The starting design is a 68-residue minibinder with three helices, and it has no well-defined position on its target, a C_GCAxxG_C_C family protein from Lentisphaerota. Every complex described here is a model, and every binding outcome is a prediction drawn from those models, not a measurement.

Target sequence: MNKAVELFTAVPKMHNCAQAVAAGCGADENLVKELSCCGGGKAPGGRCGALHGALLFVPPEKHEVVIREFVNAAGSESCREIKTGTPPFPCSECVRCAAELVEKYR

Starting binder sequence: QTLPEIFKENLPELEIYILSGDLNDAVDEGFGIVFEKEKETGEKKYSKKEIYEEVKKLREKILKKLNQ

Folding the sequences together gives this model.
């Protein structure tokens, strides 16, 4: 059961993709609040917020492999490129993928 | 500045998420747009619920117009 996806898809929506991944991975309220600015491709470099949130839980030496595996699934680390791909990869699947990568490499 | 005005200024980018994803994708972009504006102005004016409802309304209008 993927908690991050549950948080991201809740109605009414309370978590952006970065917040959903972080909260689903056990972030405290302060960290979740700090991620308010990171949804919708607003993470540094236009990075997918789900990937950004996931990297906070992954040791720095594992960041490259996590990014590579995320790109293999989503097509890009760039939120805009993910959404303009063929076929577009849904944000909820980015959230799922990112959360699974945290569990794998944390 | 009102939410409709903020979203109109950012419509090219927001429309990508409206047309390529579901409501969650569009709302996620809407959150980012408003939070970036709040950073610029230093004012927190809109709740997540208000943002959600405005994005939902805008998305419905755009999708309805495409279907004529």
């Amino acid at each position: 059961m993927n908690k991050a996806v549950e948080l991201f898809t809740a109605v009414p929506k309370m978590h952006n993709c970065a917040q959903a991944v972080a909260a689903g991975c056990g972030a405290d309220e302060n960290l979740v609040k700090e991620l308010s600015c990171c949804g919708g491709g607003k993470a540094p470099g236009g990075r997918c917020g789900a990937l950004h949130g996931a990297l906070l839980f992954v040791p720095p030496e594992k960041h490259e492999v996590v990014i590579r595996e995320f790109v293999n699934a989503a097509g890009s680390e760039s939120c805009r490129e993910i959404k303009t791909g063929t076929p577009p990869f849904p944000c909820s699947e980015c959230v799922r993928c990112a959360a699974e990568l945290v569990e794998k490499y944390r | 500045q009102t939410l409709p005005e903020i979203f109109k200024e950012n419509l090219p980018e927001l429309e990508i998420y409206i047309l390529s994803g579901d409501l969650n994708d569009a709302v996620d972009e809407g959150f980012g747009i408003v939070f970036e504006k709040e950073k610029e102005t230093g004012e927190k004016k809109y709740s997540k619920k208000e943002i959600y409802e405005e994005v939902k309304k805008l998305r419905e209008k755009i999708l309805k117009k495409l279907n004529q």

Mutations always refer to the binder. Each design is made from, and compared with, the best design so far, called the parent.

## Design 1

E13D+D25E+F35L is predicted to be damaging. It shortens an acidic side chain in helix 1, lengthens another in helix 2 and removes an aromatic ring. Neither parent nor mutant docks convincingly, so contacts cannot explain the difference.

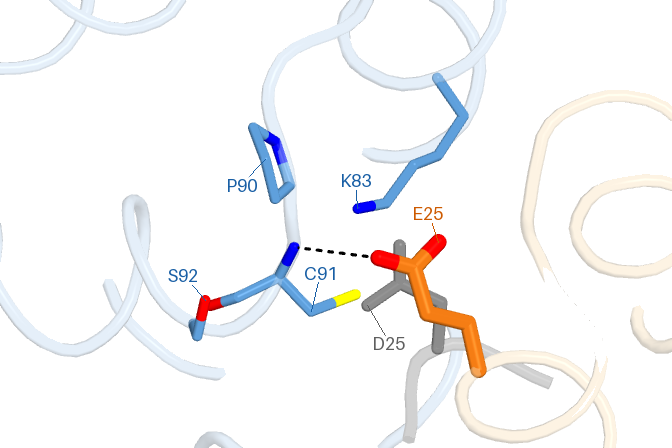
Binder mutation D25E near target K83, P90, C91 and S92, with the old side chain in gray, the new one in orange and target residues in blue. The close-ups each come from a single predicted structure, whose polar contacts are dashed; the text follows the consensus of the predictions, so the two can differ.

## Design 2

K61E is predicted to be tolerated, with essentially no change in affinity. This charge reversal in helix 3 leaves the binder's placement unresolved and is not carried forward.

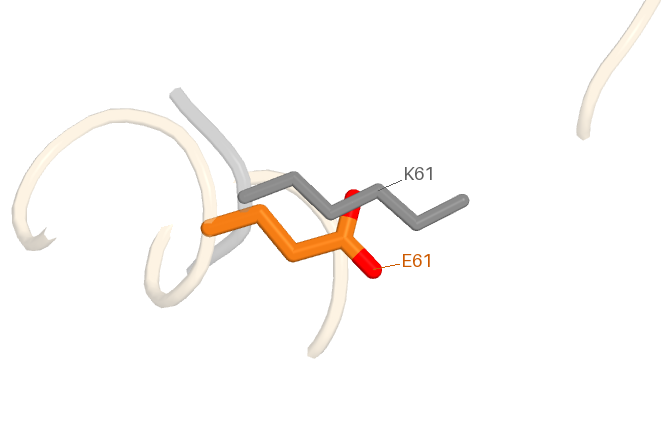
Binder mutation K61E, with no target residue close enough to be drawn.

## Design 3

With N24R+E29D+F31K, predicted affinity decreases. Helix 2 gains positive charge and loses a hydrophobic ring, but there is still no dependable interface in which to trace the cause.

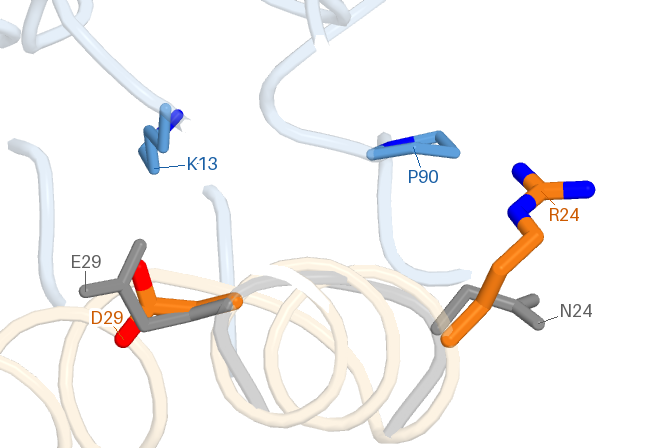
N24R and E29D near target K13 and P90, with the old binder superimposed on the new pose.

## Design 4

E13V+D28L+E29A gives a predicted loss. Exchanging these carboxylates for nonpolar side chains makes the binder more hydrophobic without settling it on the target.

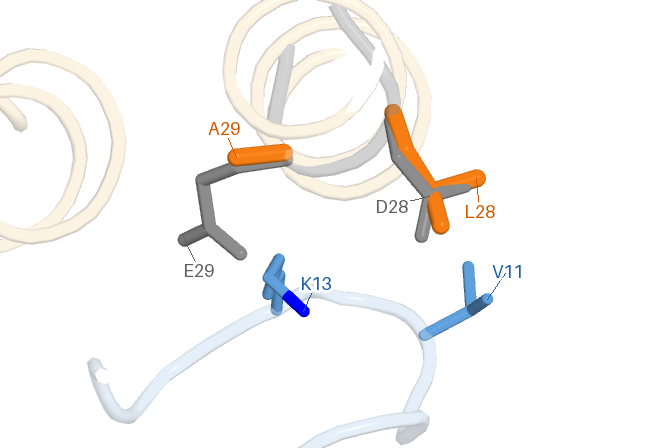
D28L and E29A near target V11 and K13, with the old binder superimposed on the new pose.

## Design 5

Predicted affinity falls with E13I+E29Y+F31L. Bulky, uncharged residues replace the glutamates, and position 31 becomes aliphatic. The binding mode remains uncertain, as does each mutation's share of the loss.

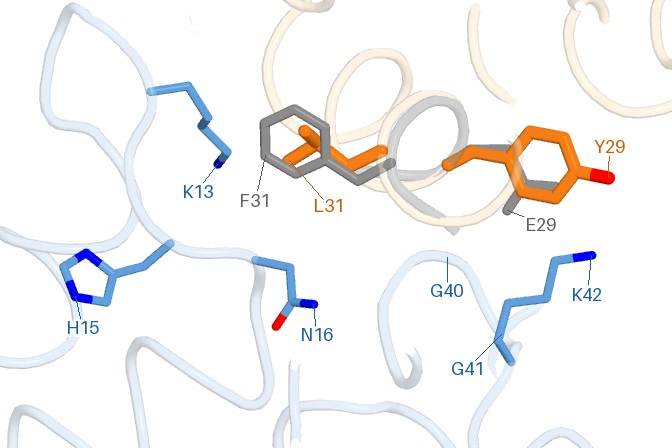
F31L and E29Y near target K13, H15, N16 and G40 to K42.

## Design 6

E13I+I16Y+S20N+N24D is predicted to be damaging. It mainly remodels helix 1 and yields no reliable contacts to interpret. Every design that has replaced binder E13 shows a predicted loss, although none changes it alone.

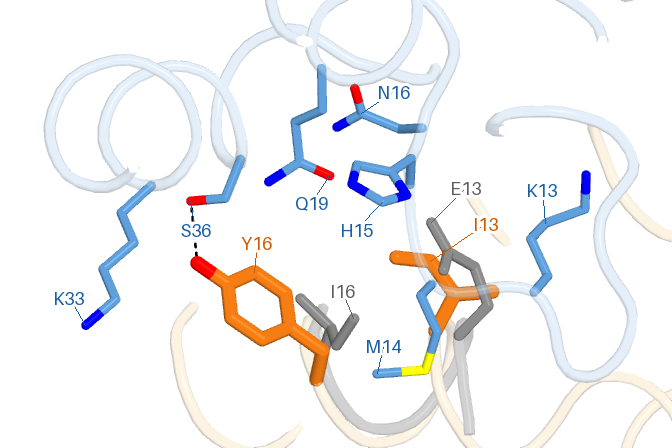
I16Y and E13I near target K13 to N16, Q19, K33 and S36, with the old binder superimposed on the new pose.

## Design 7

Y52T on its own lowers predicted affinity. A large aromatic residue in helix 3 gives way to a small, β-branched one. Lost packing surface or a less stable helix could be responsible, but the poorly defined complexes do not say which.

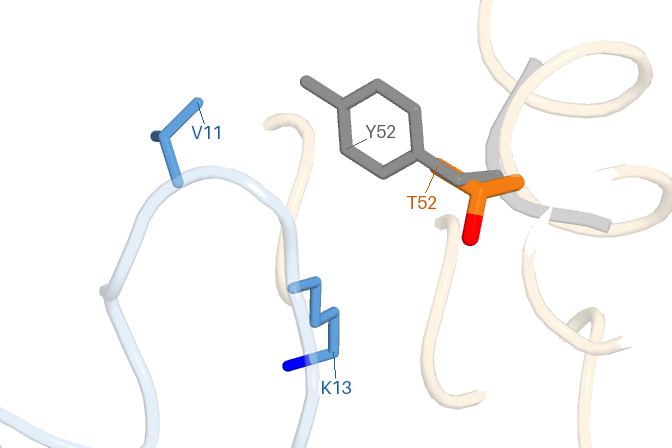
Y52T near target V11 and K13.

## Design 8

The outcome of Y17W+D28S+E36Y is a predicted loss. Aromatic bulk is added to helices 1 and 2 and negative charge is removed, with no clear docking site emerging. The starting design remains the parent.

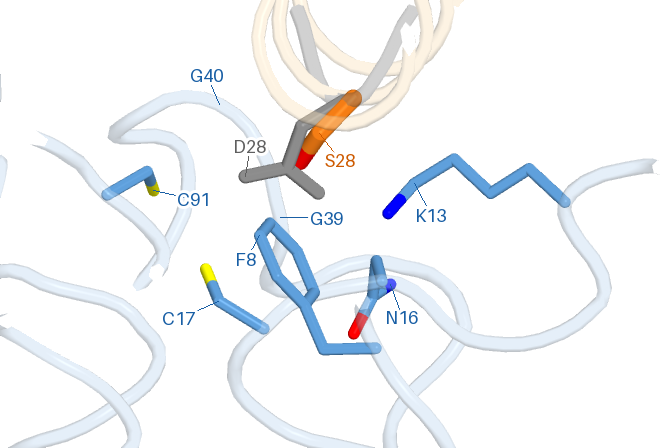
D28S near target F8, K13, N16, C17, G39, G40 and C91.

## Design 9

F31W is predicted to be highly advantageous. Where the phenylalanine had no definable partners, binder W31 in helix 2 lies against the target loop formed by K13, M14, H15 and N16. The broader indole ring probably covers enough of this loop to anchor the binder, consistent with leucine and lysine here having produced no settled complex.

An interface can now be read around it. Binder D28 forms a salt bridge with target K13 and a hydrogen bond to the backbone of target C17, while binder N24 and Y52 also meet that lysine. This design becomes the parent.

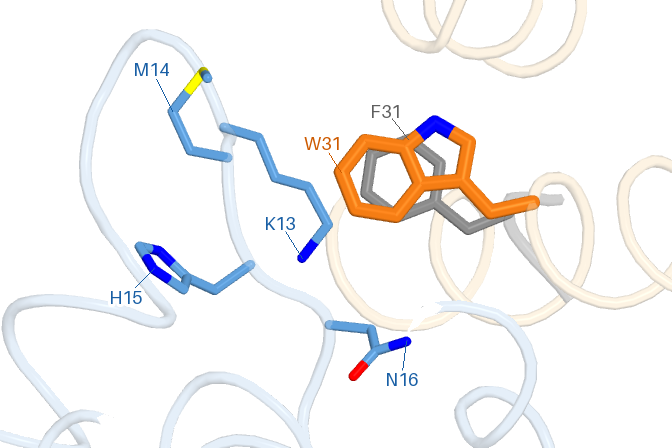
F31W beside target K13, M14, H15 and N16.

## Design 10

D28N+W31L+E36F+Y52H causes a large predicted loss, and the binder no longer holds a defined position. In the parent, binder D28, W31 and Y52 converge on target K13, and binder E36 pairs with target K42. The mutations neutralize both acids and shrink both aromatic residues. Removing the tryptophan is a likely contributor, given design 9, but its effect is not separated from the others.

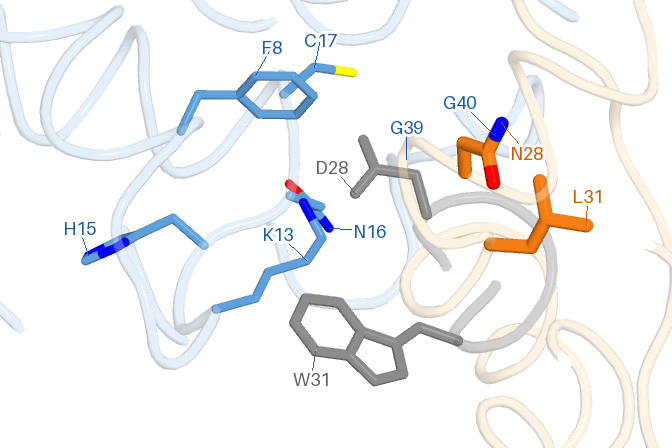
D28N and W31L near target F8, K13, H15 to C17, G39 and G40, with the mutant superimposed on the parent's pose.

## Design 11

Predicted affinity decreases with S20D+D25A+E29K+F35D, although the binder stays docked. Binder D20 gains a salt bridge to target K83 but lacks the serine's contact with target P88. Binder A25 still touches target C91, while giving up the aspartate's hydrogen bond to that residue's backbone and its salt bridge to target K83.

Binder K29 keeps the contact with target G40 and adds a hydrogen bond to its backbone, whereas binder D35 loses the phenylalanine's packing against target S36. Elsewhere, binder N24 loses its hydrogen bond to target K13, and binder D28 leaves target F8. The new polar contacts apparently do not make up for these losses, though no single mutation can be blamed.

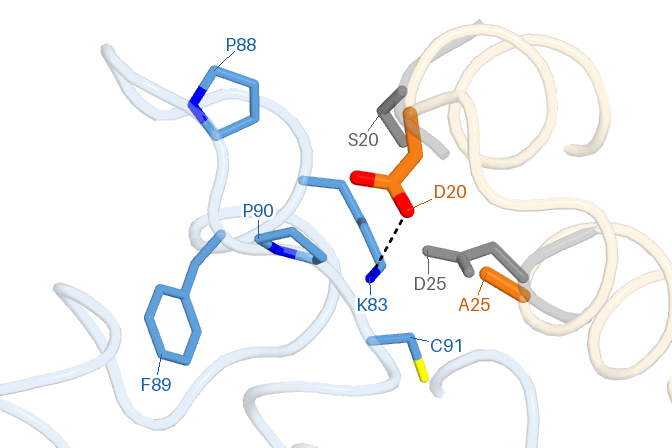
D25A and S20D near target K83 and P88 to C91.

## Design 12

N24D+E36Y+K39L+Y52Q is predicted to be severely damaging. The docked arrangement gives way to an uncertain one, even with binder W31 present. In the parent, binder N24 rests on target F8 and hydrogen-bonds to target K13, which binder Y52 also packs against. Binder E36 pairs with target K42, and binder K39 touches target C37. The tryptophan therefore seems to need support from at least some of these surrounding residues.

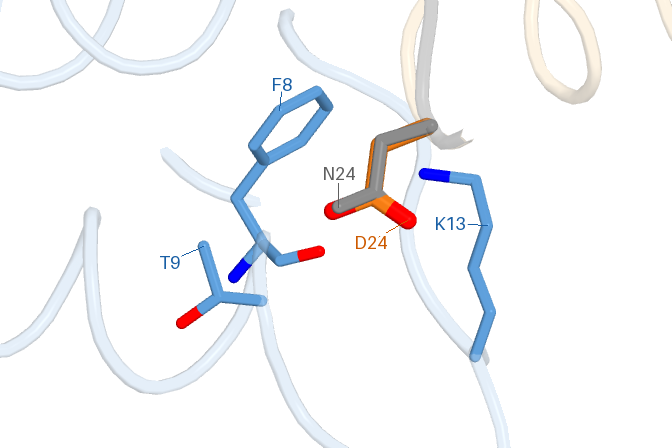
N24D near target F8, T9 and K13, with the mutant superimposed on the parent's pose.

## Design 13

D28W alone brings a large predicted loss and leaves the binder without a credible placement. The parent's aspartate fits against target F8 and N16, pairs with target K13 and hydrogen-bonds to the backbone of target C17. An indole cannot reproduce the carboxylate's interactions and may be too bulky for the site. The leucine, serine and asparagine tried here also lack the charge, and all occur in designs with predicted losses, albeit alongside other mutations.

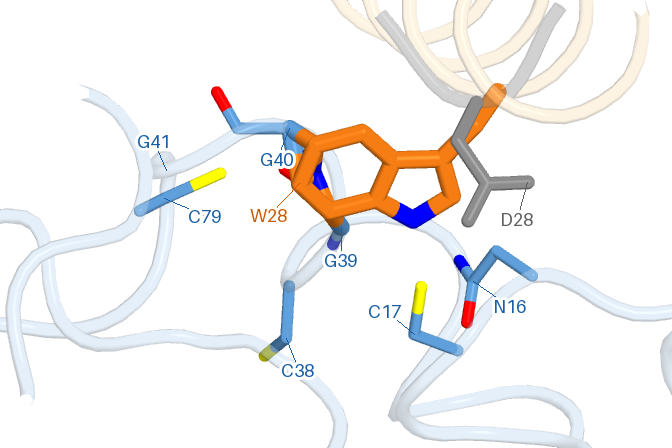
D28W near target N16, C17, C38 to G41 and C79.

## Design 14

F7L+E29L+G32S+K49E yields a predicted gain. Binder G32 only grazes target G39 and K42, whereas S32 hydrogen-bonds to the backbone of target C37 and G39 and packs against K42. Binder L29 retains the glutamate's contact with target G40 and also reaches K42. A small hydroxyl plausibly suits the accessible backbone of this glycine-rich loop, while leucine can lie along the lysine's aliphatic stem.

Binder positions 7 and 49 make no persistent target contact before or after. Binder D25 gains packing against target K83, and binder D28 trades its contact with target F8 for one with G39. The gain comes despite the loss of the hydrogen bond from binder N24 to target K13 and the salt bridge from binder E36 to target K42. It belongs to the combination, and all four mutations pass to the new parent.

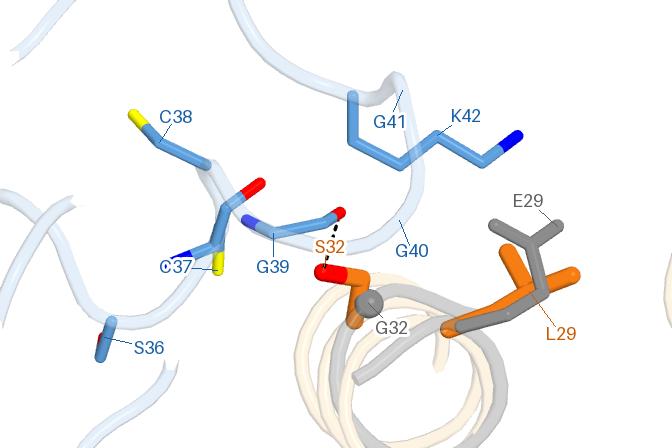
G32S and E29L beside the target loop from S36 to K42.

## Design 15

L14F+N24H+D25A is predicted to be advantageous. Binder N24 in the parent packs against target F8 and K13 and hydrogen-bonds to the backbone of F8. Binder H24 keeps the F8 packing and hydrogen-bonds to K13 instead, a role suited to a ring that is both aromatic and polar. Binder position 14 has no lasting target contact as either residue.

Binder A25 gives up the aspartate's packing, its salt bridge to target K83 and its hydrogen bond to the backbone of target C91, and only brushes target G40 and K83. Meanwhile, binder I16 comes to rest on target R80, K83 and T84, suggesting that the smaller residue may let helix 1 settle closer. D25A was also part of the predicted loss in design 11, so it cannot be credited independently of its context. All three mutations are carried forward.

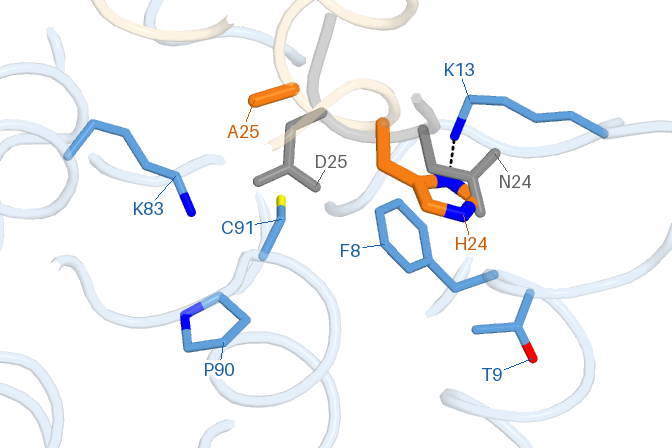
N24H and D25A near target F8, T9, K13, K83, P90 and C91.

## Design 16

A25I decreases predicted affinity. The isoleucine makes fuller contact than alanine, packing against target G40, C79, K83 and C91, but binder I16 loses its hold on target K83 and T84. The branched side chain may act as a wedge that keeps helix 1 off the target, so that extra local contact costs packing elsewhere. Alanine is retained.

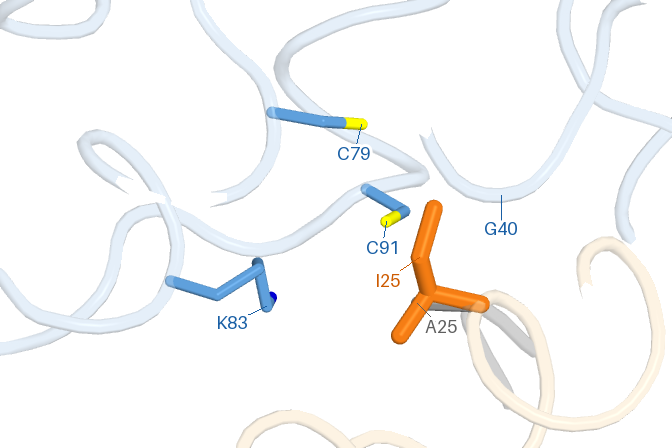
A25I among target G40, C79, K83 and C91.

## The final design

Design 15 is the best overall, with a confidently modeled interface and a large predicted gain over the start. It carries F7L+L14F+N24H+D25A+E29L+F31W+G32S+K49E.

Final binder sequence: QTLPEILKENLPEFEIYILSGDLHAAVDLGWSIVFEKEKETGEKKYSKEEIYEEVKKLREKILKKLNQ

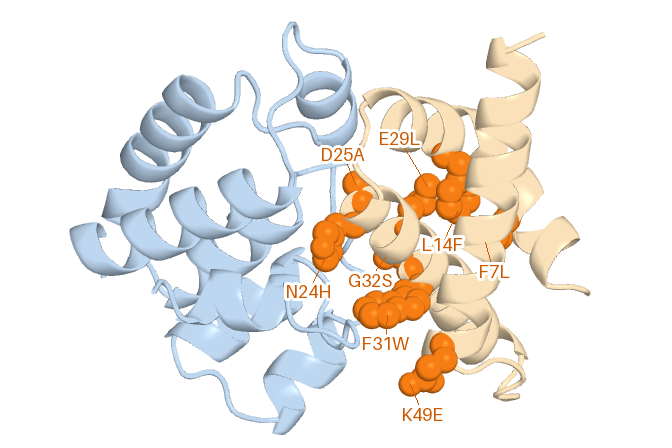
The whole final complex, with the target in pale blue, the binder in pale orange and side chains that differ from the start as orange spheres.

## What the predictions favor

Helix 2 carries the core of the interface, and the clearest evidence comes from single mutations. The predictions favor tryptophan at binder position 31, covering target K13 to N16, and aspartate at position 28, engaging target K13 and the C17 backbone. Binder H24, V27 and Y52 also surround that lysine, and binder K48 hydrogen-bonds to the backbone of target M14. Along the target's C37 to K42 loop, a small hydrogen-bonding residue at binder position 32 and an aliphatic one at 29 are favored, though only as part of a combination.

Helix 1 and the following loop hold the target region around K83. Binder I16 and Y17 supply nonpolar and aromatic packing, binder S20 touches target P88, and binder E13 and D22 form salt bridges with target R80 and K83, respectively. These roles rest on the modeled contacts and are not tested singly. In this setting, alanine is preferred to isoleucine at binder position 25.

The predictions argue against a smaller side chain at binder position 31, a bulky uncharged one at 28, branched bulk at 25 and replacement of the tyrosine at 52.